The target is a single-stranded DNA-binding protein from Flavobacteriales: MKNKVQLIGYVGQDPEFRNFENEVSRLKCSIATHDRVKNAEGAYEDRTVWHNVVMFNKLASRASKILKRGDLCAIEGSLSYYSYTNTEQQSVNRTDVVARDFAYLGNASAKEPKSVEETA

The starting design is a minibinder of 86 residues: GEEEELAKKIQEAVDEILEEAEEEEDEDELYVEPFEANGYAVAIAIVGKKLVAIVIVKKKPKNGPVTPDKMQDLALEAVAKWKKQQ

Computed backbone of the complex, before any changes:
């Protein structure tokens, strides 16, 4: 294992799933990670970073049934860097997280506050 | 010629990818690497430690860009055809 990344964040848009038959499939999604960082004056600022995530085959099929826009999830995977040349002869860079595993952690935006008097 | 130079660059990429794949323990792990060489868009697909597909598309300015997403799609289609024959 030469590179490893873990993301904990929210699914941005509903994942895009495509089946290529014979148990070959792909899911693409975007994940937002949030943290608070201390600036030069010592005050905390919010920071959001968007990540492109791709997963394949059985993992993709499972994720397509579980992950939806707004869900909190964890992604474990590796970084893939590549570029291509557009019609204007410019190099365009892209970074993907190729997921090896994921975990669903909940949906904070869809979850209603529990009126749960569980202690009652 | 041009085709010979392309084939050499592709073979070098395949050799590097397969050398790294020797560390992969999952026989079903799919890896797709798109890249550009000599006016071509190329994608190499590996399943586990096995080279499964090499997809090559000639870039033509009037046809627009051949994006990594497009090359990944073509490679995955080729992997699916390969699995059908297993």
């Amino acid at each position: 294992m030469k590179n490893k990344v873990q993301l904990i964040g929210y699914v941005g848009q509903d994942p895009e799933f495509r089946n290529f038959e014979n148990e070959v499939s792909r899911l693409k999604c975007s994940i937002a990670t949030h943290d608070r960082v201390k600036n030069a004056e010592g005050a905390y600022e919010d920071r959001t970073v968007w990540h492109n995530v791709v997963m394949f085959n059985k993992l993709a099929s499972r994720a397509s049934k579980i992950l939806k826009r707004g869900d909190l999830c964890a992604i474990e995977g590796s970084l893939s860097y590549y570029s291509y040349t557009n019609t204007e002869q410019q190099s365009v860079n892209r970074t993907d997280v190729v997921a090896r595993d994921f975990a669903y952690l909940g949906n904070a935006s869809a979850k209603e506050p529990k009126s749960v008097e569980e202690t009652a | 010629g041009e085709e010979e130079e392309l084939a050499k660059k592709i073979q070098e990429a395949v050799d590097e990818i397969l050398e790294e794949a020797e560390e992969e323990e999952d026989e079903d792990e799919l890896y797709v690497e798109p890249f550009e060489a000599n006016g071509y868009a190329v994608a190499i697909a590996i399943v586990g430690k096995k080279l499964v597909a090499i997809v090559i598309v000639k870039k033509k300015p009037k046809n627009g860009p051949v994006t990594p997403d497009k090359m990944q799609d073509l490679a995955l289609e080729a992997v699916a055809k390969w699995k059908k024959q297993q």

The site is built mostly from β-strands, with exposed aromatic rings set among basic side chains. The binder's second helix lies across target Phe20, Val24 and Phe56, all of which meet its Leu76, while its acidic residues pair with target Arg18, Arg26, Lys28 and Arg94. Target Tyr82 and Tyr84 form another patch, covered by the binder's first strand and the segment from Pro65 to Pro68. Two binder loop residues, Glu24 and Glu29, form salt bridges with target Arg100.

All structures and effects described here are predicted, and none is measured. Each mutant is made from the best design so far, called the reference, and is compared with it.

The mutant p.Glu23Ser/p.Glu36Asp/p.Leu76Ala ranks about level with the starting design, which remains the reference. Of the four target residues that Leu76 reaches, alanine keeps only Phe20. The shorter Asp36 lets go of target Tyr84, position 23 has little contact in either form, and binder Gln72 moves its hydrogen bond from target Arg26 to Asp96. The contacts do not explain why so much lost packing is tolerated.

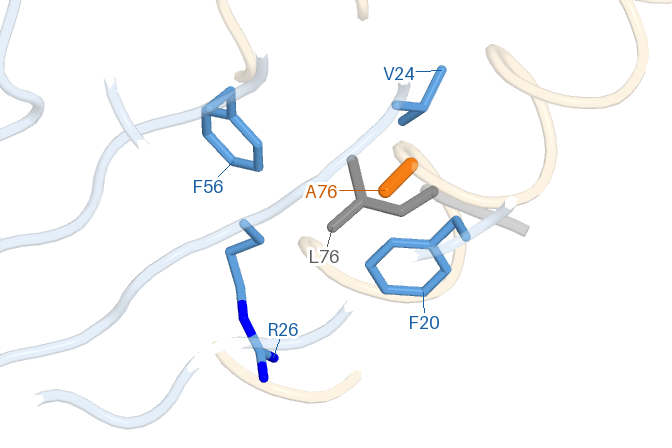
The edit p.Leu76Ala beside target Phe20, Val24, Arg26 and Phe56, with the old side chain gray, the new one orange and target residues blue. The close-ups each come from a single predicted structure, whose polar contacts are dashed; only those that persist from model to model count as bonds in the text.

With p.Glu24Gln/p.Glu77Val, predicted affinity is essentially unchanged, and neither edit is kept. The binder gives up salt bridges from loop position 24 to target Arg100 and from helix position 77 to target Arg18. Val77 still rests against target Phe20, and binder Lys84 gains contact with target Asn22. These ion pairs may be worth little here, as is common where water competes for the charges.

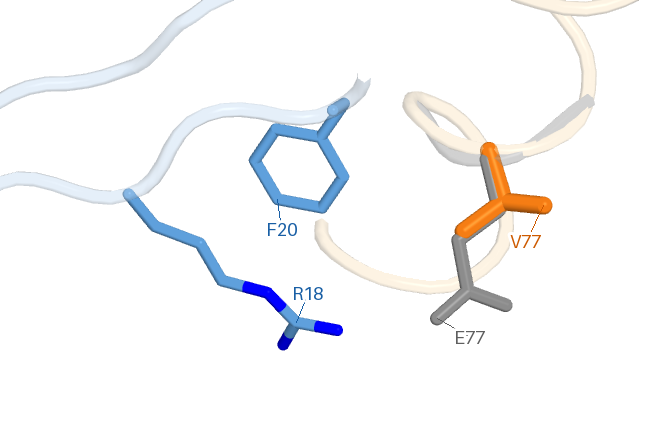
The edit p.Glu77Val with target Arg18 and Phe20.

The single edit p.Glu24Asp leaves the ranking about where it was and is set aside. Aspartate keeps the charge but is one methylene shorter, and it makes no lasting contact with the target. Again the salt bridge from position 24 seems dispensable, perhaps because binder Glu29 also pairs with target Arg100.

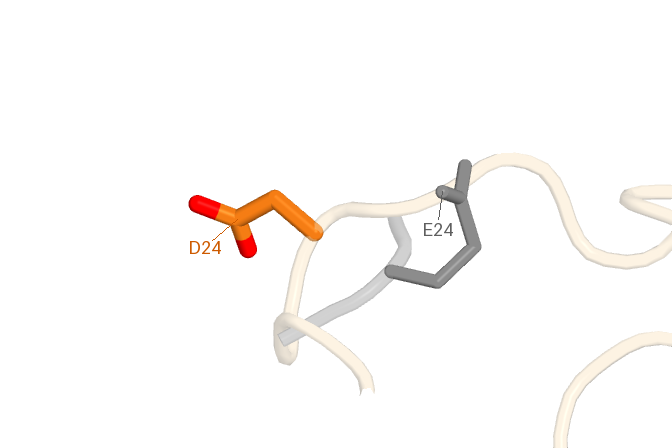
The edit p.Glu24Asp, with the old binder superimposed on the new pose and no target residue near enough to draw.

Predicted binding is stronger for p.Glu29Ala, which becomes the reference. The loop glutamate's salt bridge to target Arg100 gives way to a faint contact from alanine, and nothing new forms elsewhere. The contacts alone do not account for the gain. One possibility is that removing a charge relieves repulsion within this very acidic stretch of the binder.

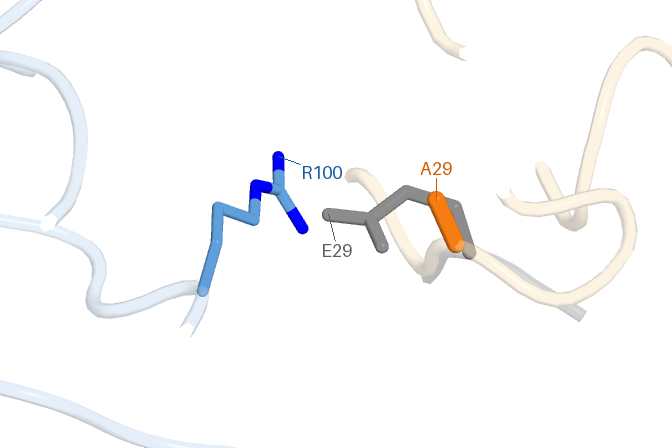
The edit p.Glu29Ala with target Arg100.

The mutant p.Pro34Ile ranks about the same as the reference and is not retained. Both proline and isoleucine lie against target Tyr82 from the binder's first strand. Isoleucine generally suits a strand better, and contacts appear from binder Glu19 to target Lys2 and from binder Pro68 to target Arg94, but either nonpolar side chain appears adequate for the ring.

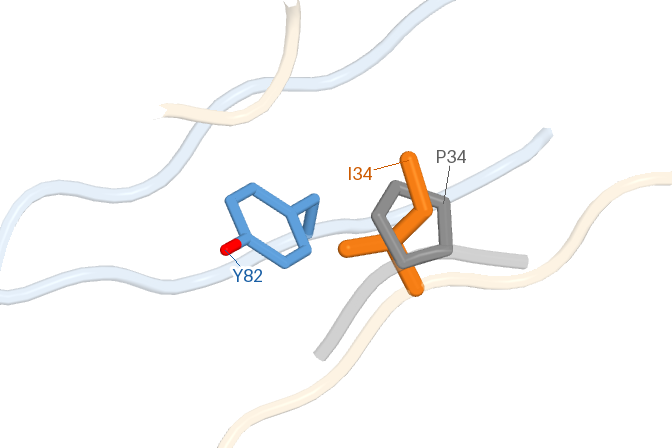
The edit p.Pro34Ile with target Tyr82.

For p.Glu36Val/p.Pro65Ile/p.Ala80Asn, predicted affinity decreases, so the reference stands. In the reference, Glu36 contacts target Tyr84 and hydrogen-bonds to target Thr85; valine has no polar side-chain atoms and settles against target Tyr82. Ile65 widens its loop's contact, while Asn80 trades target Phe20 and Val24 for Glu21 and hydrogen-bonds to target Asn22. Binder Leu30 also loses its backbone hydrogen bond to target Arg100. Lost polar bonds and reduced nonpolar cover are both plausible causes.

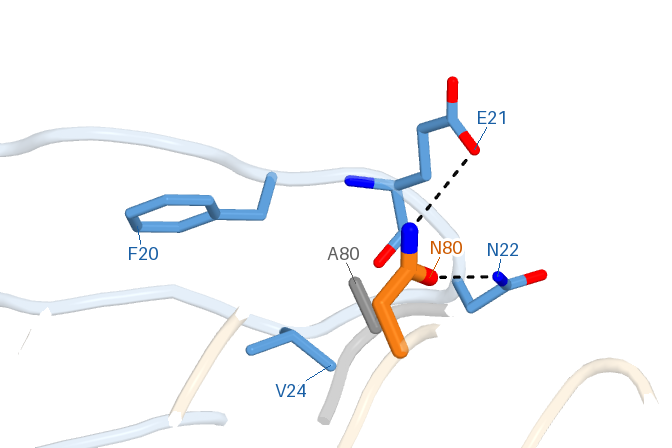
The edit p.Ala80Asn with target Phe20, Glu21, Asn22 and Val24.

The combination p.Pro34Ile/p.Glu36Asn/p.Gly64Lys ranks higher, and all three edits pass into the reference. Asn36 leaves the glutamate's partners, target Tyr84 and Thr85, to lie against Tyr82 and hydrogen-bond with Ser83, including its backbone. An amide, able both to donate and to accept, suits such a strand. Ile34 stays on target Tyr82, Lys64 has no stable partner, and salt bridges appear from binder Glu20 and Asp26 to target Arg100 and Lys58, respectively. Ile34 was neutral alone, but the gain cannot be assigned to any one edit.

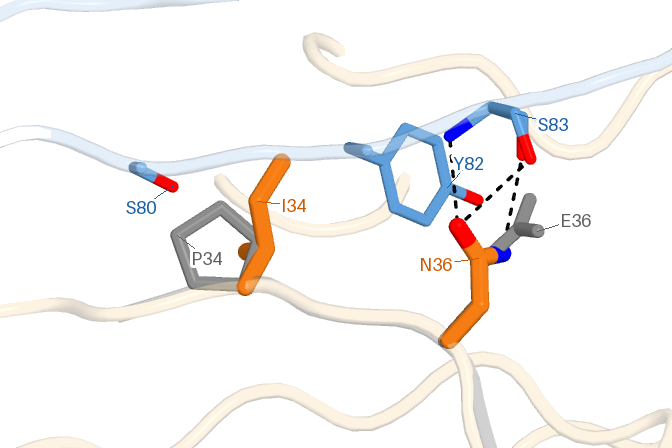
The edits p.Glu36Asn and p.Pro34Ile with target Ser80, Tyr82 and Ser83, the old binder superimposed on the new pose.

Predicted binding hardly changes with p.Ala21Leu/p.Leu30Ala/p.Pro68Ser, and the reference is kept. Ala30 no longer reaches target Phe56. Ser68 loses the proline's contact with target Tyr84, but keeps Tyr82 and hydrogen-bonds to Arg94, while binder Leu21 only grazes target Arg100. New interactions, including a salt bridge from binder Glu19 to target Lys2, may offset the reduced cover of the rings.

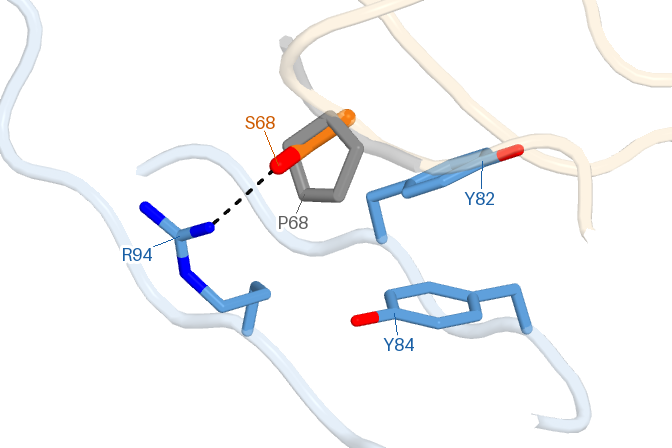
The edit p.Pro68Ser with target Tyr82, Tyr84 and Arg94.

With p.Glu24Asp/p.Pro61Lys, predicted affinity increases, and this mutant becomes the reference. Glu24 has by now no stable target contact, whereas Asp24 forms a salt bridge with target Arg100. Lys61 merely brushes target Gln89, and binder Asn36 loses a hydrogen bond to target Ser83 while keeping the one to its backbone. The same aspartate made no difference in the starting design, so its value may depend on its surroundings, which now lack Glu29. A contribution from Lys61 is also possible.

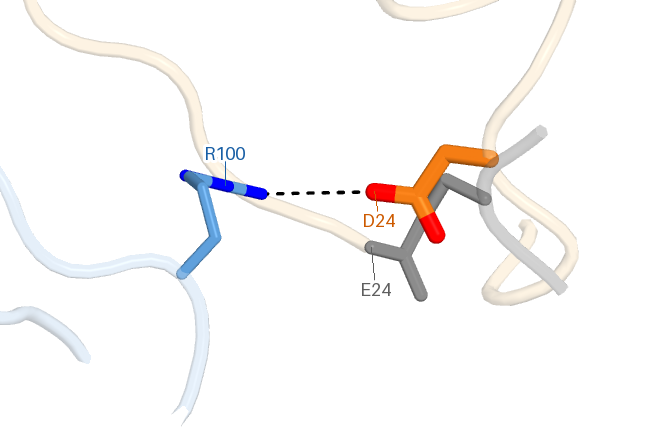
The edit p.Glu24Asp with target Arg100.

The mutant p.Val32Phe/p.Asn36Ser/p.Thr67Asp ranks far lower and is discarded. Ser36 lacks the asparagine's hydrogen bond to the backbone of target Ser83, and Asp67 loses the threonine's contact with target Tyr84. Phe32 meets target Phe56 as valine did, but the binder shifts on the site. Extra bulk at position 32 and a looser hold near the tyrosines could each promote that movement.

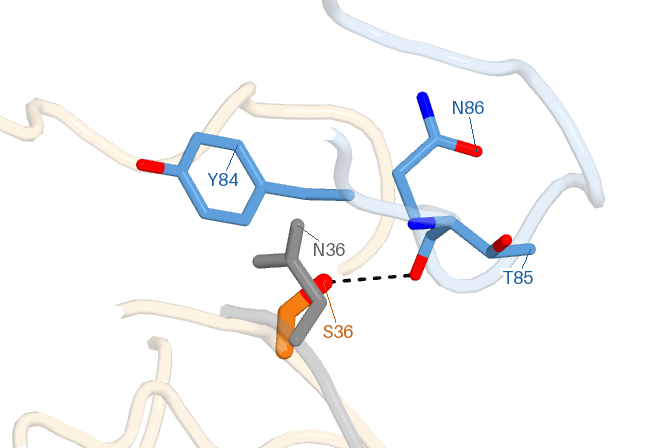
The edit p.Asn36Ser with target Tyr84, Thr85 and Asn86, the old binder superimposed on the new pose.

For p.Asp24Ser/p.Asn36Thr/p.Pro65Lys, predicted binding is much weaker, leaving the reference in place. Ser24 drops the salt bridge to target Arg100. Thr36 preserves the hydrogen bond to the target Ser83 backbone but not the packing around it. Where the compact ring of Pro65 fits against target Tyr84, Asn86 and Thr87, the flexible lysine finds no lasting partner. These losses come together, so their shares are unknown.

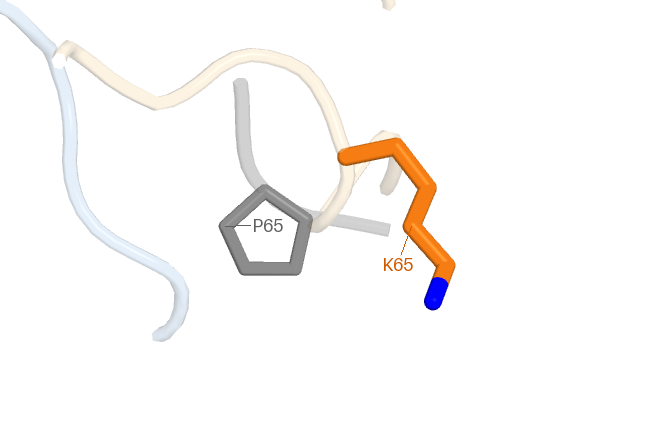
The edit p.Pro65Lys, with the old binder superimposed on the new pose and no target residue near enough to draw.

With p.Asn36Gln/p.Pro65Ala/p.Ala80Arg, predicted affinity decreases sharply, and none of the edits is kept. Gln36 carries the same amide on a longer arm yet misses the backbone of target Ser83, which suggests that reach matters as well as chemistry. Ala65 loses target Thr87, and Arg80 leaves target Val24 while contacting Phe20, Glu21 and Asn22. Binder Ala41 and Met71 also part from target Tyr82.

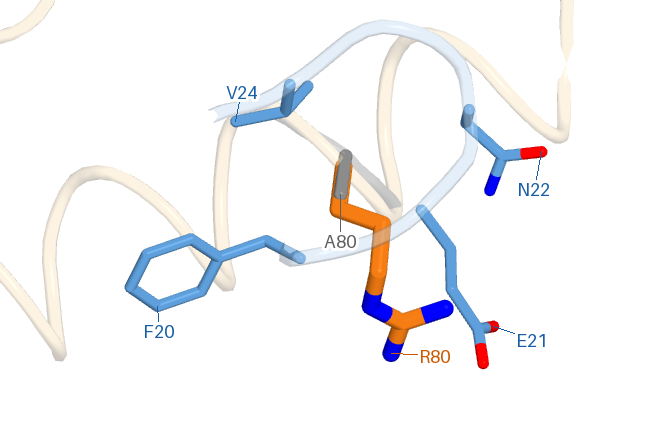
The edit p.Ala80Arg with target Phe20, Glu21, Asn22 and Val24.

The mutant p.Glu19Asp/p.Leu30Met/p.Leu76Asn ranks much lower and is dropped. Met30 adds contact with target Val24 but loses the backbone hydrogen bond to target Arg100, and position 19 is marginal in either form. Asn76 sets a polar amide among target Phe20, Val24 and Phe56. Since alanine was tolerated there earlier, any penalty at position 76 more likely reflects stripping water from an amide than losing the leucine's bulk.

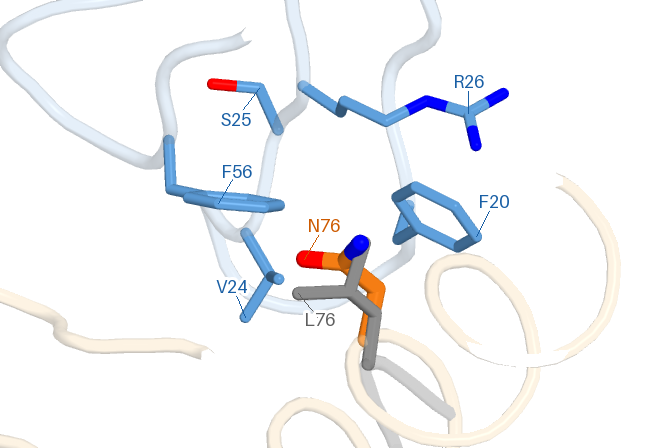
The edit p.Leu76Asn with target Phe20, Val24, Arg26 and Phe56.

The pair p.Pro65Asn/p.Gln72Asp gives weaker predicted binding, and the reference holds. On the second helix, Asp72 turns a hydrogen bond with target Arg26 into a salt bridge. Asn65, however, only skims target Thr85 and Thr87, abandoning the proline's seat on target Tyr84 and Asn86. The lost loop packing may outweigh the new ion pair, though the aspartate, a poor helix former, could carry its own cost.

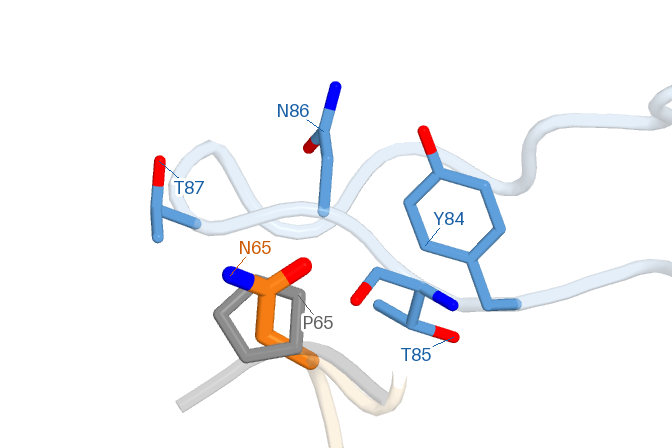
The edit p.Pro65Asn with target Tyr84, Thr85, Asn86 and Thr87.

The edit p.Val66Leu has no appreciable effect on predicted affinity and is not carried forward. This loop residue hydrogen-bonds to target Tyr82 through its backbone, and leucine does the same. A main-chain contact is plausibly indifferent to such a conservative exchange.

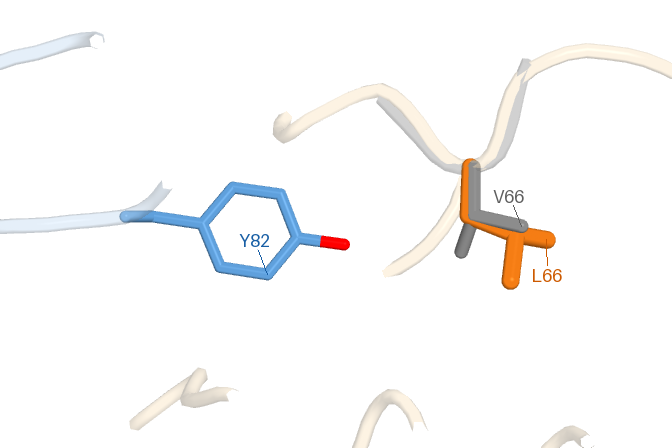
The edit p.Val66Leu with target Tyr82.

The mutant p.Lys59Asn ranks alongside the reference without replacing it. The loop lysine hydrogen-bonds to the backbone of target Ser83, which the shorter asparagine does not reach. Either that bond contributes little, or a new salt bridge from binder Glu19 to target Lys2 compensates.

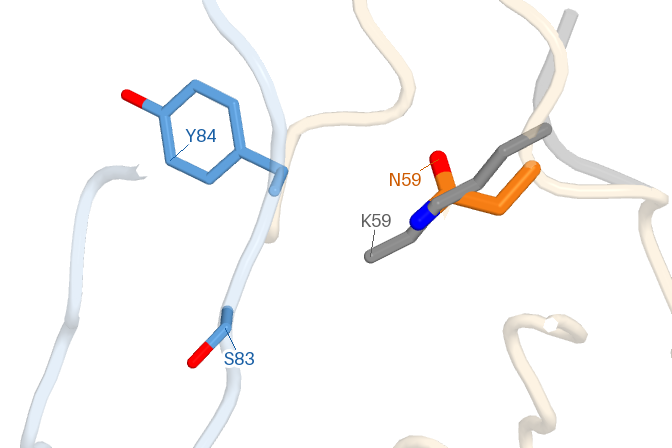
The edit p.Lys59Asn with target Ser83 and Tyr84.

For p.Asp24Phe/p.Tyr31Val/p.Phe35Asp, predicted affinity decreases greatly, and the reference is unchanged. Target Arg100 loses both its salt bridge with Asp24 and its contact with Tyr31, although binder Asp26 pairs with it instead. The binder shifts, taking its Val32 off target Phe56 and its Ile34 off target Tyr82. Phe35 has little target contact, so a charge there may act by disturbing the binder's own strand.

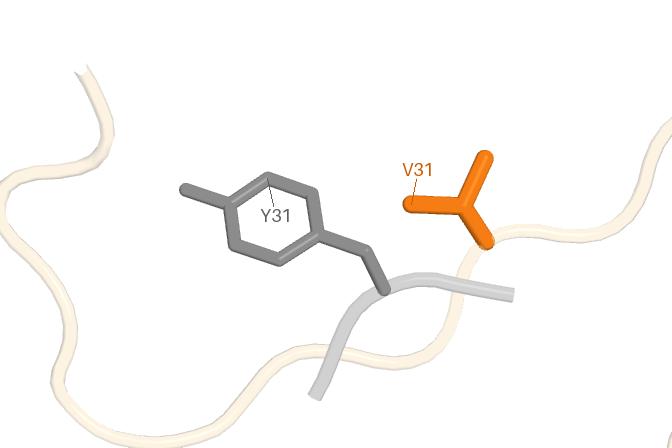
The edit p.Tyr31Val, with the old binder superimposed on the new pose and no target residue near enough to draw.

The mutant p.Asn36Pro/p.Lys61Pro/p.Pro65Lys shows far weaker predicted binding and is not adopted. Pro36 touches target Ser83 and Tyr84 but has no hydrogen to donate, and the bond to the Ser83 backbone disappears. Lys65 again finds no partner, and position 61 stays peripheral. Binder Ala41, Val66 and Thr67 also lose their interactions with the target tyrosines, suggesting that this whole patch loosens.

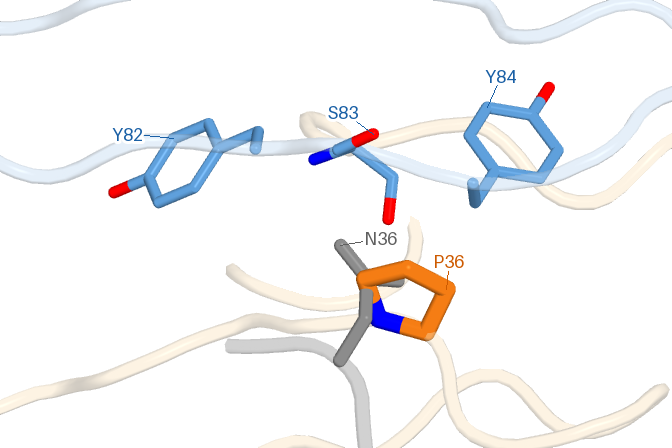
The edit p.Asn36Pro with target Tyr82, Ser83 and Tyr84.

The best design overall carries p.Glu24Asp/p.Glu29Ala/p.Pro34Ile/p.Glu36Asn/p.Pro61Lys/p.Gly64Lys. It ranks far higher than the start, and its interface is predicted with confidence.

Its sequence is: GEEEELAKKIQEAVDEILEEAEEDEDEDALYVEIFNANGYAVAIAIVGKKLVAIVIVKKKKKNKPVTPDKMQDLALEAVAKWKKQQ

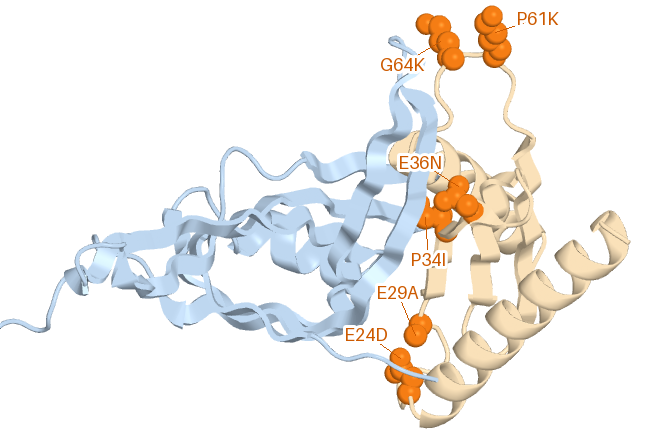
The whole final complex, with the target pale blue, the binder pale orange and side chains that differ from the start as orange spheres.

The predictions favor a binder that closely covers target Tyr82 and Tyr84, here through Ile34, Ala41, Pro65, Thr67, Pro68 and Met71, with Asn36 hydrogen-bonding to the target backbone between the two rings. Every mutant that replaces Asn36 or Pro65 ranks lower, although each also carries other edits. At target Phe20, Val24 and Phe56, they favor nonpolar side chains: binder Leu30, Val32 and Leu76, with a small alanine at position 80.

Around these patches, binder Asp24 pairs with target Arg100, Asp69 with target Lys28, and Asp73 with target Arg18 and Arg26, though positions 69 and 73 are never varied. More salt bridges are not automatically better, since alanine outranks glutamate at position 29. Binder positions 34, 59 and 66 tolerate the single edits tried. On the evidence of combined edits, the changes to avoid are replacing Asn36 or Pro65, putting a polar side chain at position 76, adding bulk at positions 32 or 80, and stripping both Asp24 and Tyr31 from their place beside target Arg100.